Redesigning a nanobody against a Chlamydiota phasin domain

The starting design was a 124-residue nanobody, set against helices and an N-terminal loop of a phasin domain-containing protein from Chlamydiota.

Target sequence: MEPVNPNQPPSYNQEFNQSVELFAKSFQGYQEAGFDAQKRQYEKVMNESLTIMKQAAGAMVNSHLQNLRNQLSDDLGKYMQHPDASTKAKIQEDINQLRNSSH

Starting nanobody, numbered sequentially along the chain: QVQLQESGGGLVQAGGSLRLSCAASGRTLSGVTRGWFRQAPGKEREFVAAVNIFFGNTYYADSVKGRFTISRDNAKNTVFLQMNSLKPEDTAVYYCAGTLNFDITTRAESYNYWGKGTQVTVSS

Backbone model:
């Protein structure tokens, strides 16, 4: 069995892509959580993933990804104030756009 | 980029204890899940333990259950491995690792960030 090469850090593109999936997983968890304490933890993970996206897109100097990430961040804020089917759908669309646009 | 730095390794007699630390430094995020792997000479790197730093759930390899405890101090962005009842077969280089995967995984290839390793030697 070949050894893993664990000492190579991820590229900024890899970090961006992984943080999009981290956000998506955490948003699902937030919606499914039965307790406010669980929701607060999922919210922290979503916010950390948005921070990673911002840093990675910035390091890549990729204004398109920066704009899409900012759109997701704004839509999350709206959802948190007024969670409903419309605000949820906007977040799902933002995630899809990020997945399709990332390298 | 994130750097992970292990400390606390050394030489200990069988039956003894050591506490390993893994501090994250540099840029702030080192992953959602933090774990420990170990590698003895001539062997594959094997999973030891992991913790989700947001939810606190843990998972242990069978070979260390009941003897090792993983814990965290989020204020210091540090994860610990308390190793008790050490055996000669625990001798290895111990690596701290981090991943952006939300769910705990035992597969080394799923971890994105790695420390340089710290030697633990357990004499009989």
């Amino acid at each position: 069995m070949e050894p893993v090469n664990p000492n190579q850090p991820p590229s900024y593109n890899q970090e961006f892509n992984q943080s999009v999936e981290l956000f998506a997983k955490s948003f699902q968890g937030y919606q499914e959580a039965g307790f406010d304490a669980q929701k607060r933890q999922y919210e922290k993970v979503m916010n950390e993933s948005l921070t990673i996206m911002k840093q990675a897109a910035g390091a890549m100097v990729n204004s398109h990804l920066q704009n899409l990430r900012n759109q997701l961040s704004d839509d999350l804020g709206k959802y948190m104030q007024h969670p409903d089917a419309s605000t949820k759908a906007k977040i799902q669309e933002d995630i899809n756009q990020l997945r399709n646009s990332s390298h | 980029q994130v750097q992970l730095q292990e400390s606390g390794g050394g030489l200990v007699q069988a039956g003894g204890s050591l506490r390993l630390s893994c501090a994250a430094s540099g840029r702030t995020l080192s992953g959602v899940t933090r774990g420990w792997f170990r590698q003895a000479p001539g062997k594959e790197r094997e999973f030891v333990a992991a913790v989700n730093i947001f939810f606190g759930n843990t998972y242990y390899a069978d070979s260390v259950k009941g003897r090792f405890t993983i814990s965290r101090d989020n204020a210091k962005n540090t994860v610990f491995l308390q190793m008790n009842s050490l055996k000669p077969e625990d001798t290895a280089v111990y690596y701290c690792a981090g991943t952006l995967n939300f769910d705990i995984t035992t597969r080394a290839e799923s971890y994105n960030y790695w420390g340089k390793g710290t030697q633990v030697t357990v004499s009989s």

In CDR1, L29 lay on the target's E48 and I52, and V32 on its L22. In CDR2, F54 and F55 covered the target's helix from Q41 to E48. CDR3 reached the target's P10, E15, Q18, L22, K25, Y42 and V45, while framework residues R45 and W114 met its P6. Nothing was measured in a lab: all structures were computed, and each effect was called from the modelled interface. Every mutant was built on the best design so far, the baseline. Swaps always name nanobody residues.

The first mutant, N101R, changed a CDR3 asparagine with no steady target contact. Carrying it, the complex was predicted to be about as stable as the baseline, which stayed. Arginine found no partner either, which probably explains the indifference.

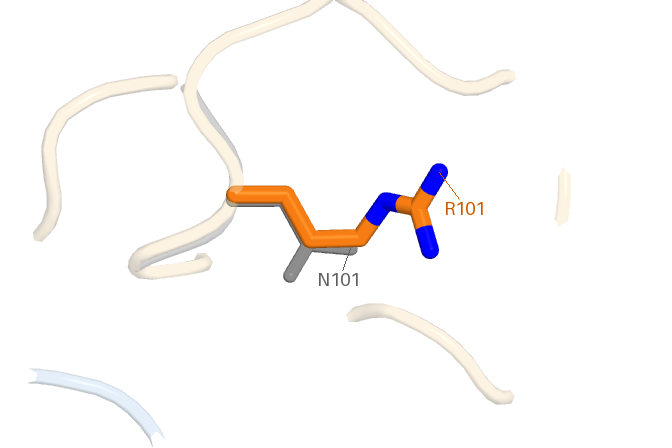
N101R, with no target residue near enough to draw; close-ups show old side chains in gray, new ones in orange and target residues in blue. Here and below, any dashes link polar atoms that lie close in one sampled model; the text goes by what most predictions agree on, which may be fewer bonds.

Next came L29P, S110E and N112L. L29 had rested on the target's E48 and I52, S110 had no steady contact, and N112 had touched P10 and hydrogen-bonded to Q18. With these swaps the nanobody was predicted to bind better, and all were carried forward.

The pose shifted. P29 kept the leucine's partners, and L112 spread across the target's P10, Q14, E15 and Q18. The nanobody's T99 and the backbones of L100 and E110 now hydrogen-bonded to Q18. Leucine may have suited the carbon-rich stems of those polar side chains while leaving Q18's amide free for new partners, though no swap can be credited alone.

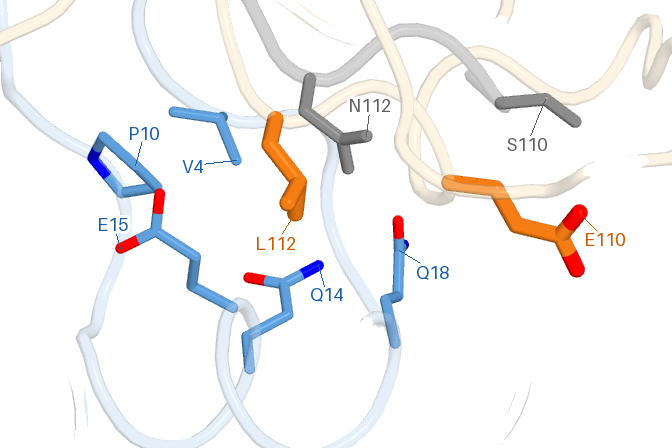
N112L and S110E with the target's V4, P10, Q14, E15 and Q18.

L100T, D103W and E109S all fell in CDR3. L100 had nestled among the target's Q18, S19, L22 and I52, D103 had formed a salt bridge with K25, and E109's backbone had bonded to Q14. The computed outcome was strongly negative for binding. No reliable pose emerged, so blaming the smaller side chain at 100 or the lost charge at 103 remains a guess.

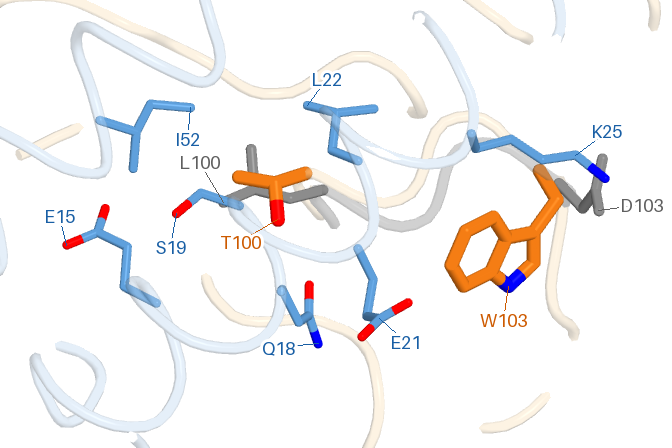
L100T and D103W laid onto the baseline's pose, with target residues including Q18, L22, K25 and I52.

F54Y added a hydroxyl to a ring that lay on the target's V45, at a position whose backbone bonded to Q41. Predicted affinity improved, and this became the baseline. Tyrosine kept both contacts and also leaned on K44. A ring with a polar tip plausibly suited this edge, where valine sat beside charged side chains.

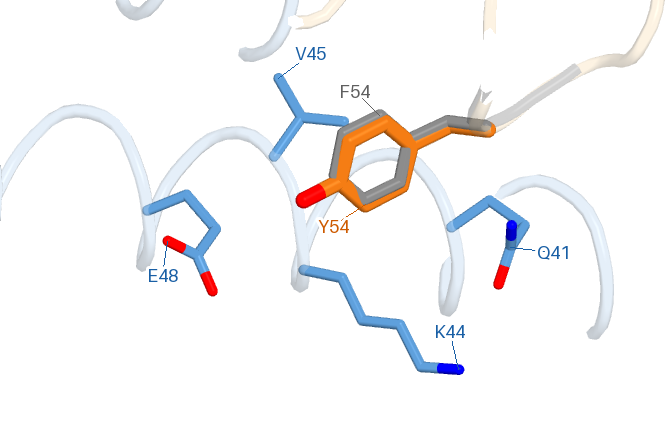
F54Y with the target's Q41, K44, V45 and E48.

The following mutant combined P29Y, Y54A and L112G. P29 had touched the target's I52, Y54 had covered K44 and V45, and L112 had spanned P10, Q14, E15 and Q18. Binding was expected to fall far below the baseline. Y29 reached E48 as well as I52, but A54 kept only its backbone bond and G112 merely grazed the N-terminal loop. T99 and L100 lost their bonds to Q18. Stripping away large side chains likely undermined both packing and loop position.

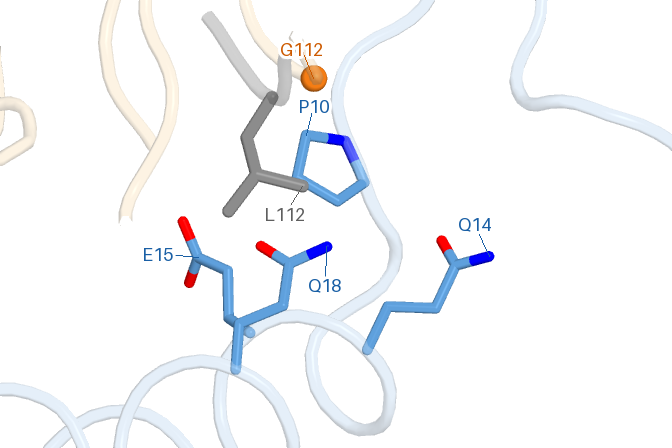
L112G with the target's P10, Q14, E15 and Q18.

P29F, F55Y and Y113S replaced the proline on the target's I52, the ring on Q41 and Y42, and a tyrosine that both pressed against and hydrogen-bonded to E15. The modelled complex appeared much less stable. F29 added L22 and E48 to its contacts and Y55 kept the old ones, but S113 had no steady partner. Letting go of E15 was a plausible cost, though the other swaps could have contributed.

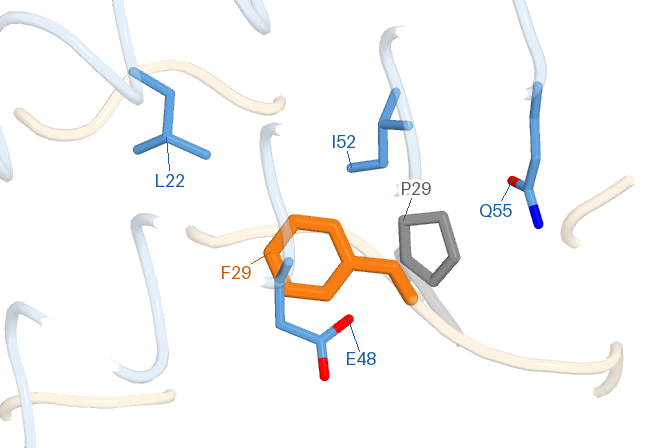
P29F with the target's L22, E48, I52 and Q55.

F55Y then appeared alongside E110D and L112I. F55 had sat on the target's Q41 and Y42, E110's backbone had bonded to Q18, and L112 had stretched from P10 to Q18. The nanobody was predicted to bind worse. Y55 and D110 preserved their contacts, but I112 no longer reached P10, and Y54 lost its backbone bond to Q41. Isoleucine branches closer to the backbone than leucine and may have fitted less well, although it was not tested alone.

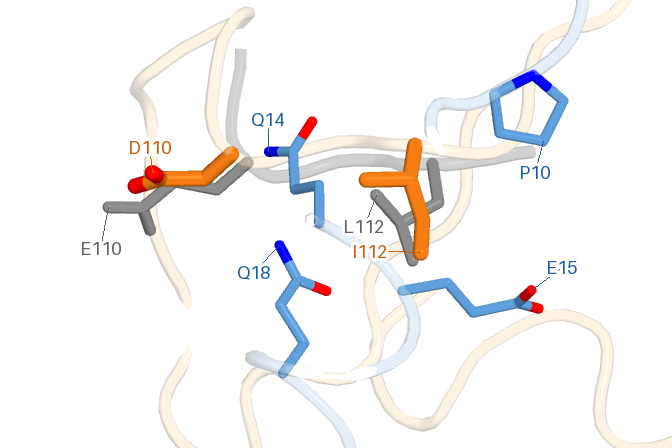
L112I and E110D with the target's P10, Q14, E15 and Q18.

Another mutant carried F55G, L100S and A108S. F55 had covered the target's Q41 and Y42, L100 had filled the space among Q18, S19, L22 and I52, and A108 had no steady contact. The computed effect on binding was sharply negative. G55 and S108 held nothing steadily, and S100 retained only Q18. The backbone bond at 100 survived, suggesting that it could not make up for the missing nonpolar bulk.

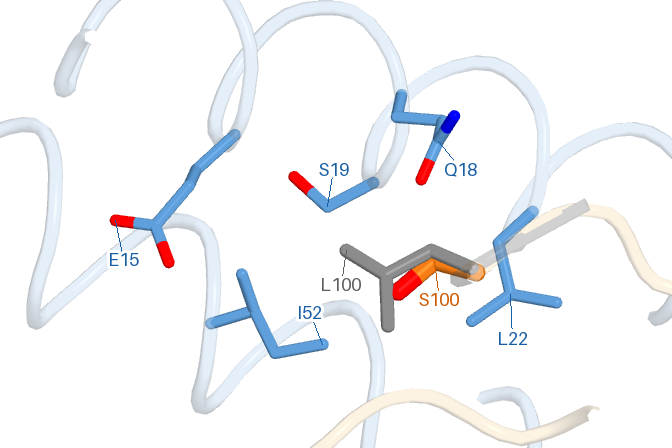
L100S with the target's E15, Q18, S19, L22 and I52.

A108E put a charge on that same unengaged alanine. Predicted affinity stayed about level, and the baseline was kept. Glutamate only brushed the target's P3 and V4, while the nanobody's Y54 slipped off K44. Position 108 seemed too peripheral to matter much.

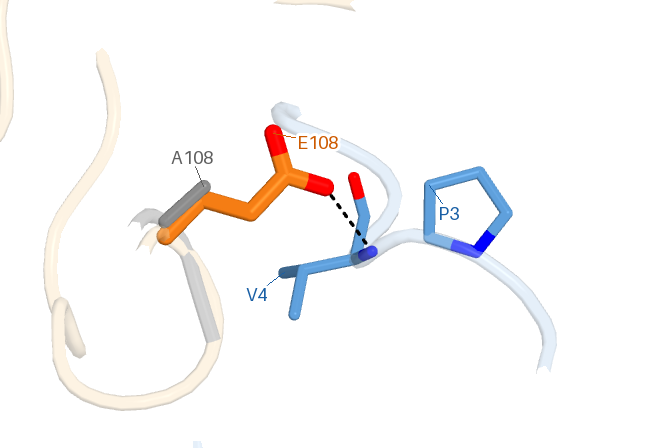
A108E with the target's P3 and V4.

F55L exchanged the ring lying on the target's Q41 and Y42 for an aliphatic side chain. Binding was expected to decrease. Leucine made only glancing contact with Y42, so being hydrophobic was apparently not enough. This surface seemed to need phenylalanine's reach and flat face.

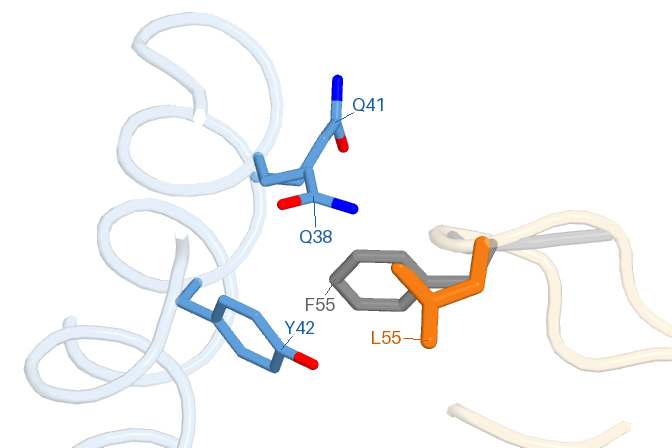
F55L with the target's Q38, Q41 and Y42.

T28L, I53V and F102L came together. T28 had skimmed the target's E48, I53 had no steady contact, and F102 had rested on L22, K25 and Y42. The predicted complex appeared more stable, and this mutant became the baseline. Neither L28 nor V53 engaged the target steadily, and L102 kept L22 and K25 while giving up Y42. The contacts did not explain the gain; an easier fit at 102 or better-shaped loops were both possible.

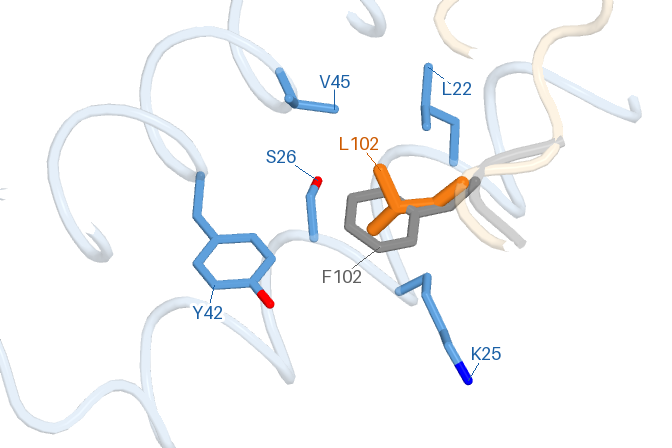
F102L with the target's L22, K25, S26, Y42 and V45.

P29L, F55G and L100S altered the residues resting on the target's I52, on Q41 and Y42, and on Q18, S19, L22 and I52, respectively. The nanobody was predicted to bind far worse, with no trustworthy pose. F55G and L100S had also fared badly together before, pointing to their lost bulk as the likely cause.

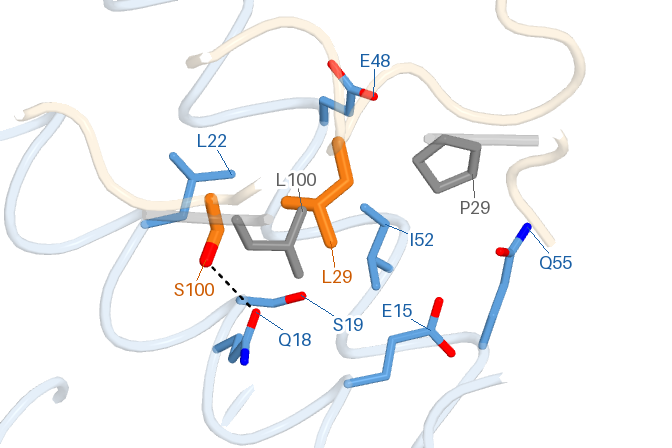
L100S and P29L with target residues including Q18, L22, E48 and I52.

D103Y replaced the aspartate paired with the target's K25. The computed outcome was heavily against binding. Tyrosine lay against the lysine but could not match its charge, and T99, L100 and E110 all lost their hydrogen bonds to Q18. The salt bridge may therefore have helped hold the rest of CDR3 in place.

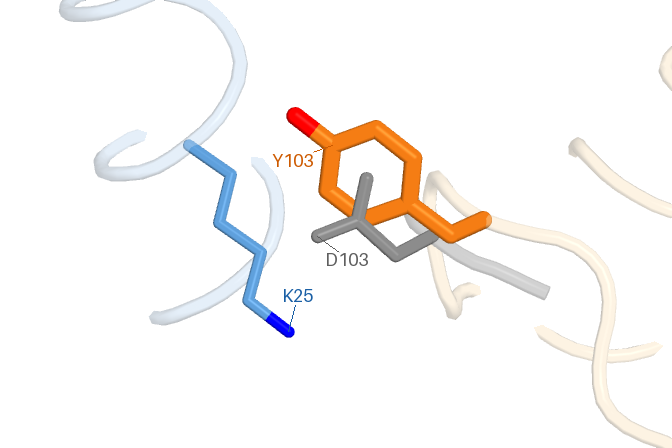
D103Y with the target's K25.

Y54K, L100I and L102A changed the tyrosine on the target's Q41, K44 and V45, the leucine among Q18, S19, L22 and I52, and the leucine on L22 and K25. Predicted affinity dropped steeply. K54 touched only Q41, I100 missed L22, and A102 scarcely reached L22 or K25. The nanobody's V32 and F55 also came off their partners. Uncovering L22 probably hurt, as might placing a lysine near the target's K44.

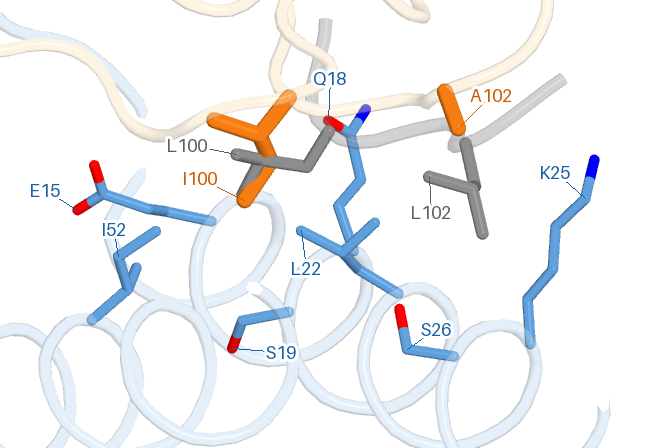
L100I and L102A with target residues including Q18, S19, L22, K25 and I52.

V32I, L102I and Y113F were chemically modest swaps. V32 had touched the target's L22, L102 had touched L22 and K25, and Y113 had lain on P10 and E15, hydrogen-bonding to the latter. Binding was expected to decrease greatly. All kept their packing, and I102 added Y42, but F113 lacked the hydroxyl for bonding to E15, and L100 was parted from L22. Either that missing bond or crowding around L22 could have been responsible.

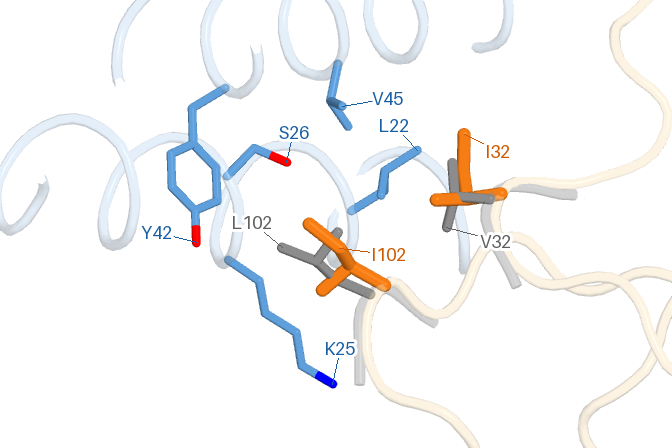
L102I and V32I with the target's L22, K25, S26, Y42 and V45.

L100I returned with L102F and Y113H. The two leucines had shared the target's L22, with L100 also on Q18, S19 and I52 and L102 on K25, while Y113 had held P10 and E15. The modelled complex looked far less stable. F102 regained Y42, but I100 lost L22, H113 hardly met E15, and the bonds to Q18 from positions 99, 100 and 110 disappeared. Since earlier baselines had accommodated F102, the other swaps seemed likelier causes.

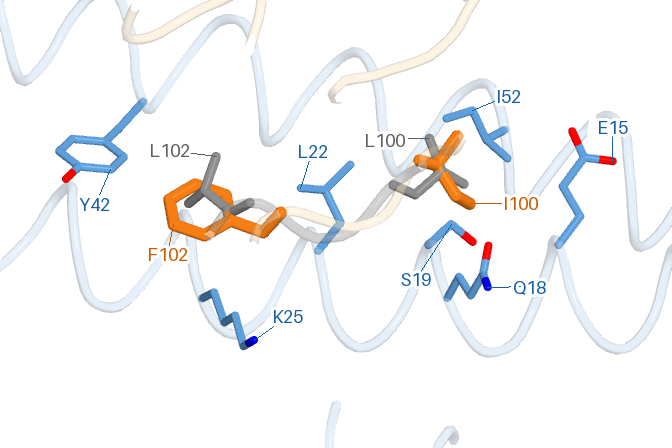
L100I and L102F with target residues including Q18, L22, K25, Y42 and I52.

D103W, this time alone, put a bulky ring in place of the salt bridge to the target's K25. The nanobody was predicted to bind much worse. Tryptophan only grazed Y42, and the same bonds to Q18 vanished as with tyrosine. Both results suggested a need for a small acidic side chain, though they could not separate charge from size.

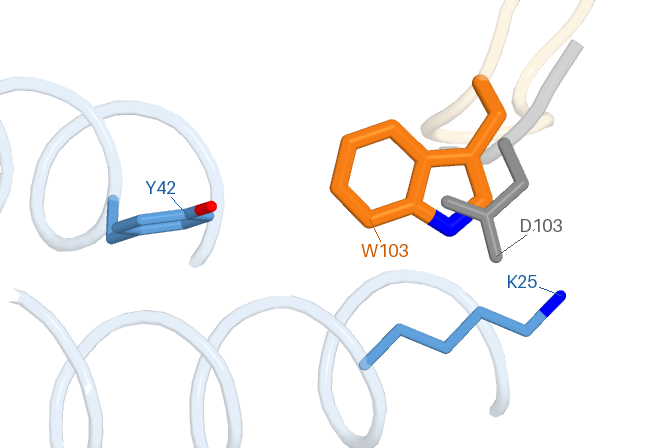
D103W with the target's K25 and Y42.

L102Y enlarged the leucine resting on the target's L22 and K25. The computed outcome was markedly negative for binding. Yet tyrosine kept both contacts and added packing and a hydrogen bond with Y42, while the nanobody's R27 gained Q55 and P29 gained E48. These contacts did not account for the drop. Since phenylalanine had been tolerated earlier, the extra hydroxyl may have forced a less favorable seating.

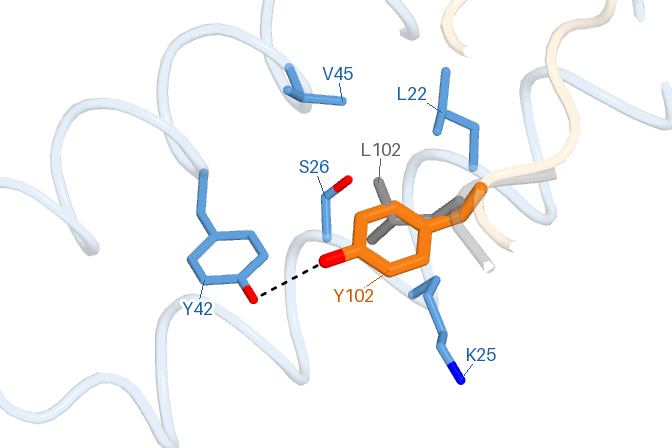
L102Y with the target's L22, K25, S26, Y42 and V45.

The best design overall carried T28L, L29P, I53V, F54Y, F102L, S110E and N112L. It had a confidently modelled interface and was predicted to bind far better than the start.

Final nanobody: QVQLQESGGGLVQAGGSLRLSCAASGRLPSGVTRGWFRQAPGKEREFVAAVNVYFGNTYYADSVKGRFTISRDNAKNTVFLQMNSLKPEDTAVYYCAGTLNLDITTRAEEYLYWGKGTQVTVSS

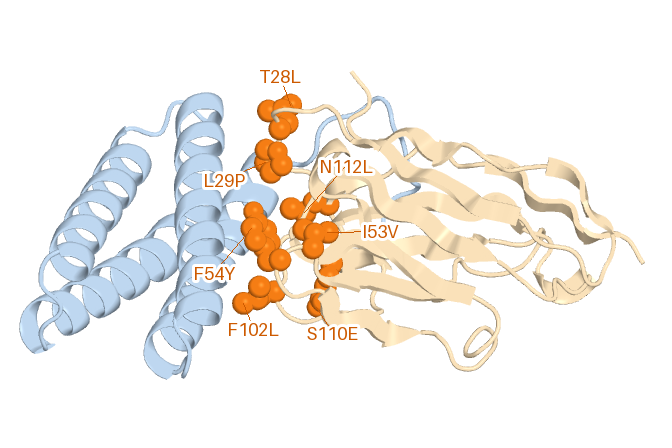
The final complex, with the target in pale blue, the nanobody in pale orange and side chains that differ from the start as orange spheres.

For this target, the predictions favored nonpolar cover around its L22 and I52, supplied by the nanobody's P29, V32, L100 and L102. They favored aspartate at 103 opposite the target's K25, and a CDR3 positioned so that T99 and the backbones of 100 and 110 could hydrogen-bond to Q18. Along the target's Q41 to V45, they preferred aromatic rings: tyrosine at 54 and phenylalanine at 55. Around its P10 and E15, the best design used leucine at 112 and a hydrogen-bonding tyrosine at 113, although those positions, like 29, 32 and 100, were only changed in combinations.

The clearest things to avoid, by these predictions, were aromatics at 103, tyrosine at 102 and leucine at 55. Mutants that shrank the main packing residues or put isoleucine in place of the CDR3 leucines also fared poorly. Charged swaps at 101 and 108 made little difference, and extra contacts alone did not ensure better predicted binding.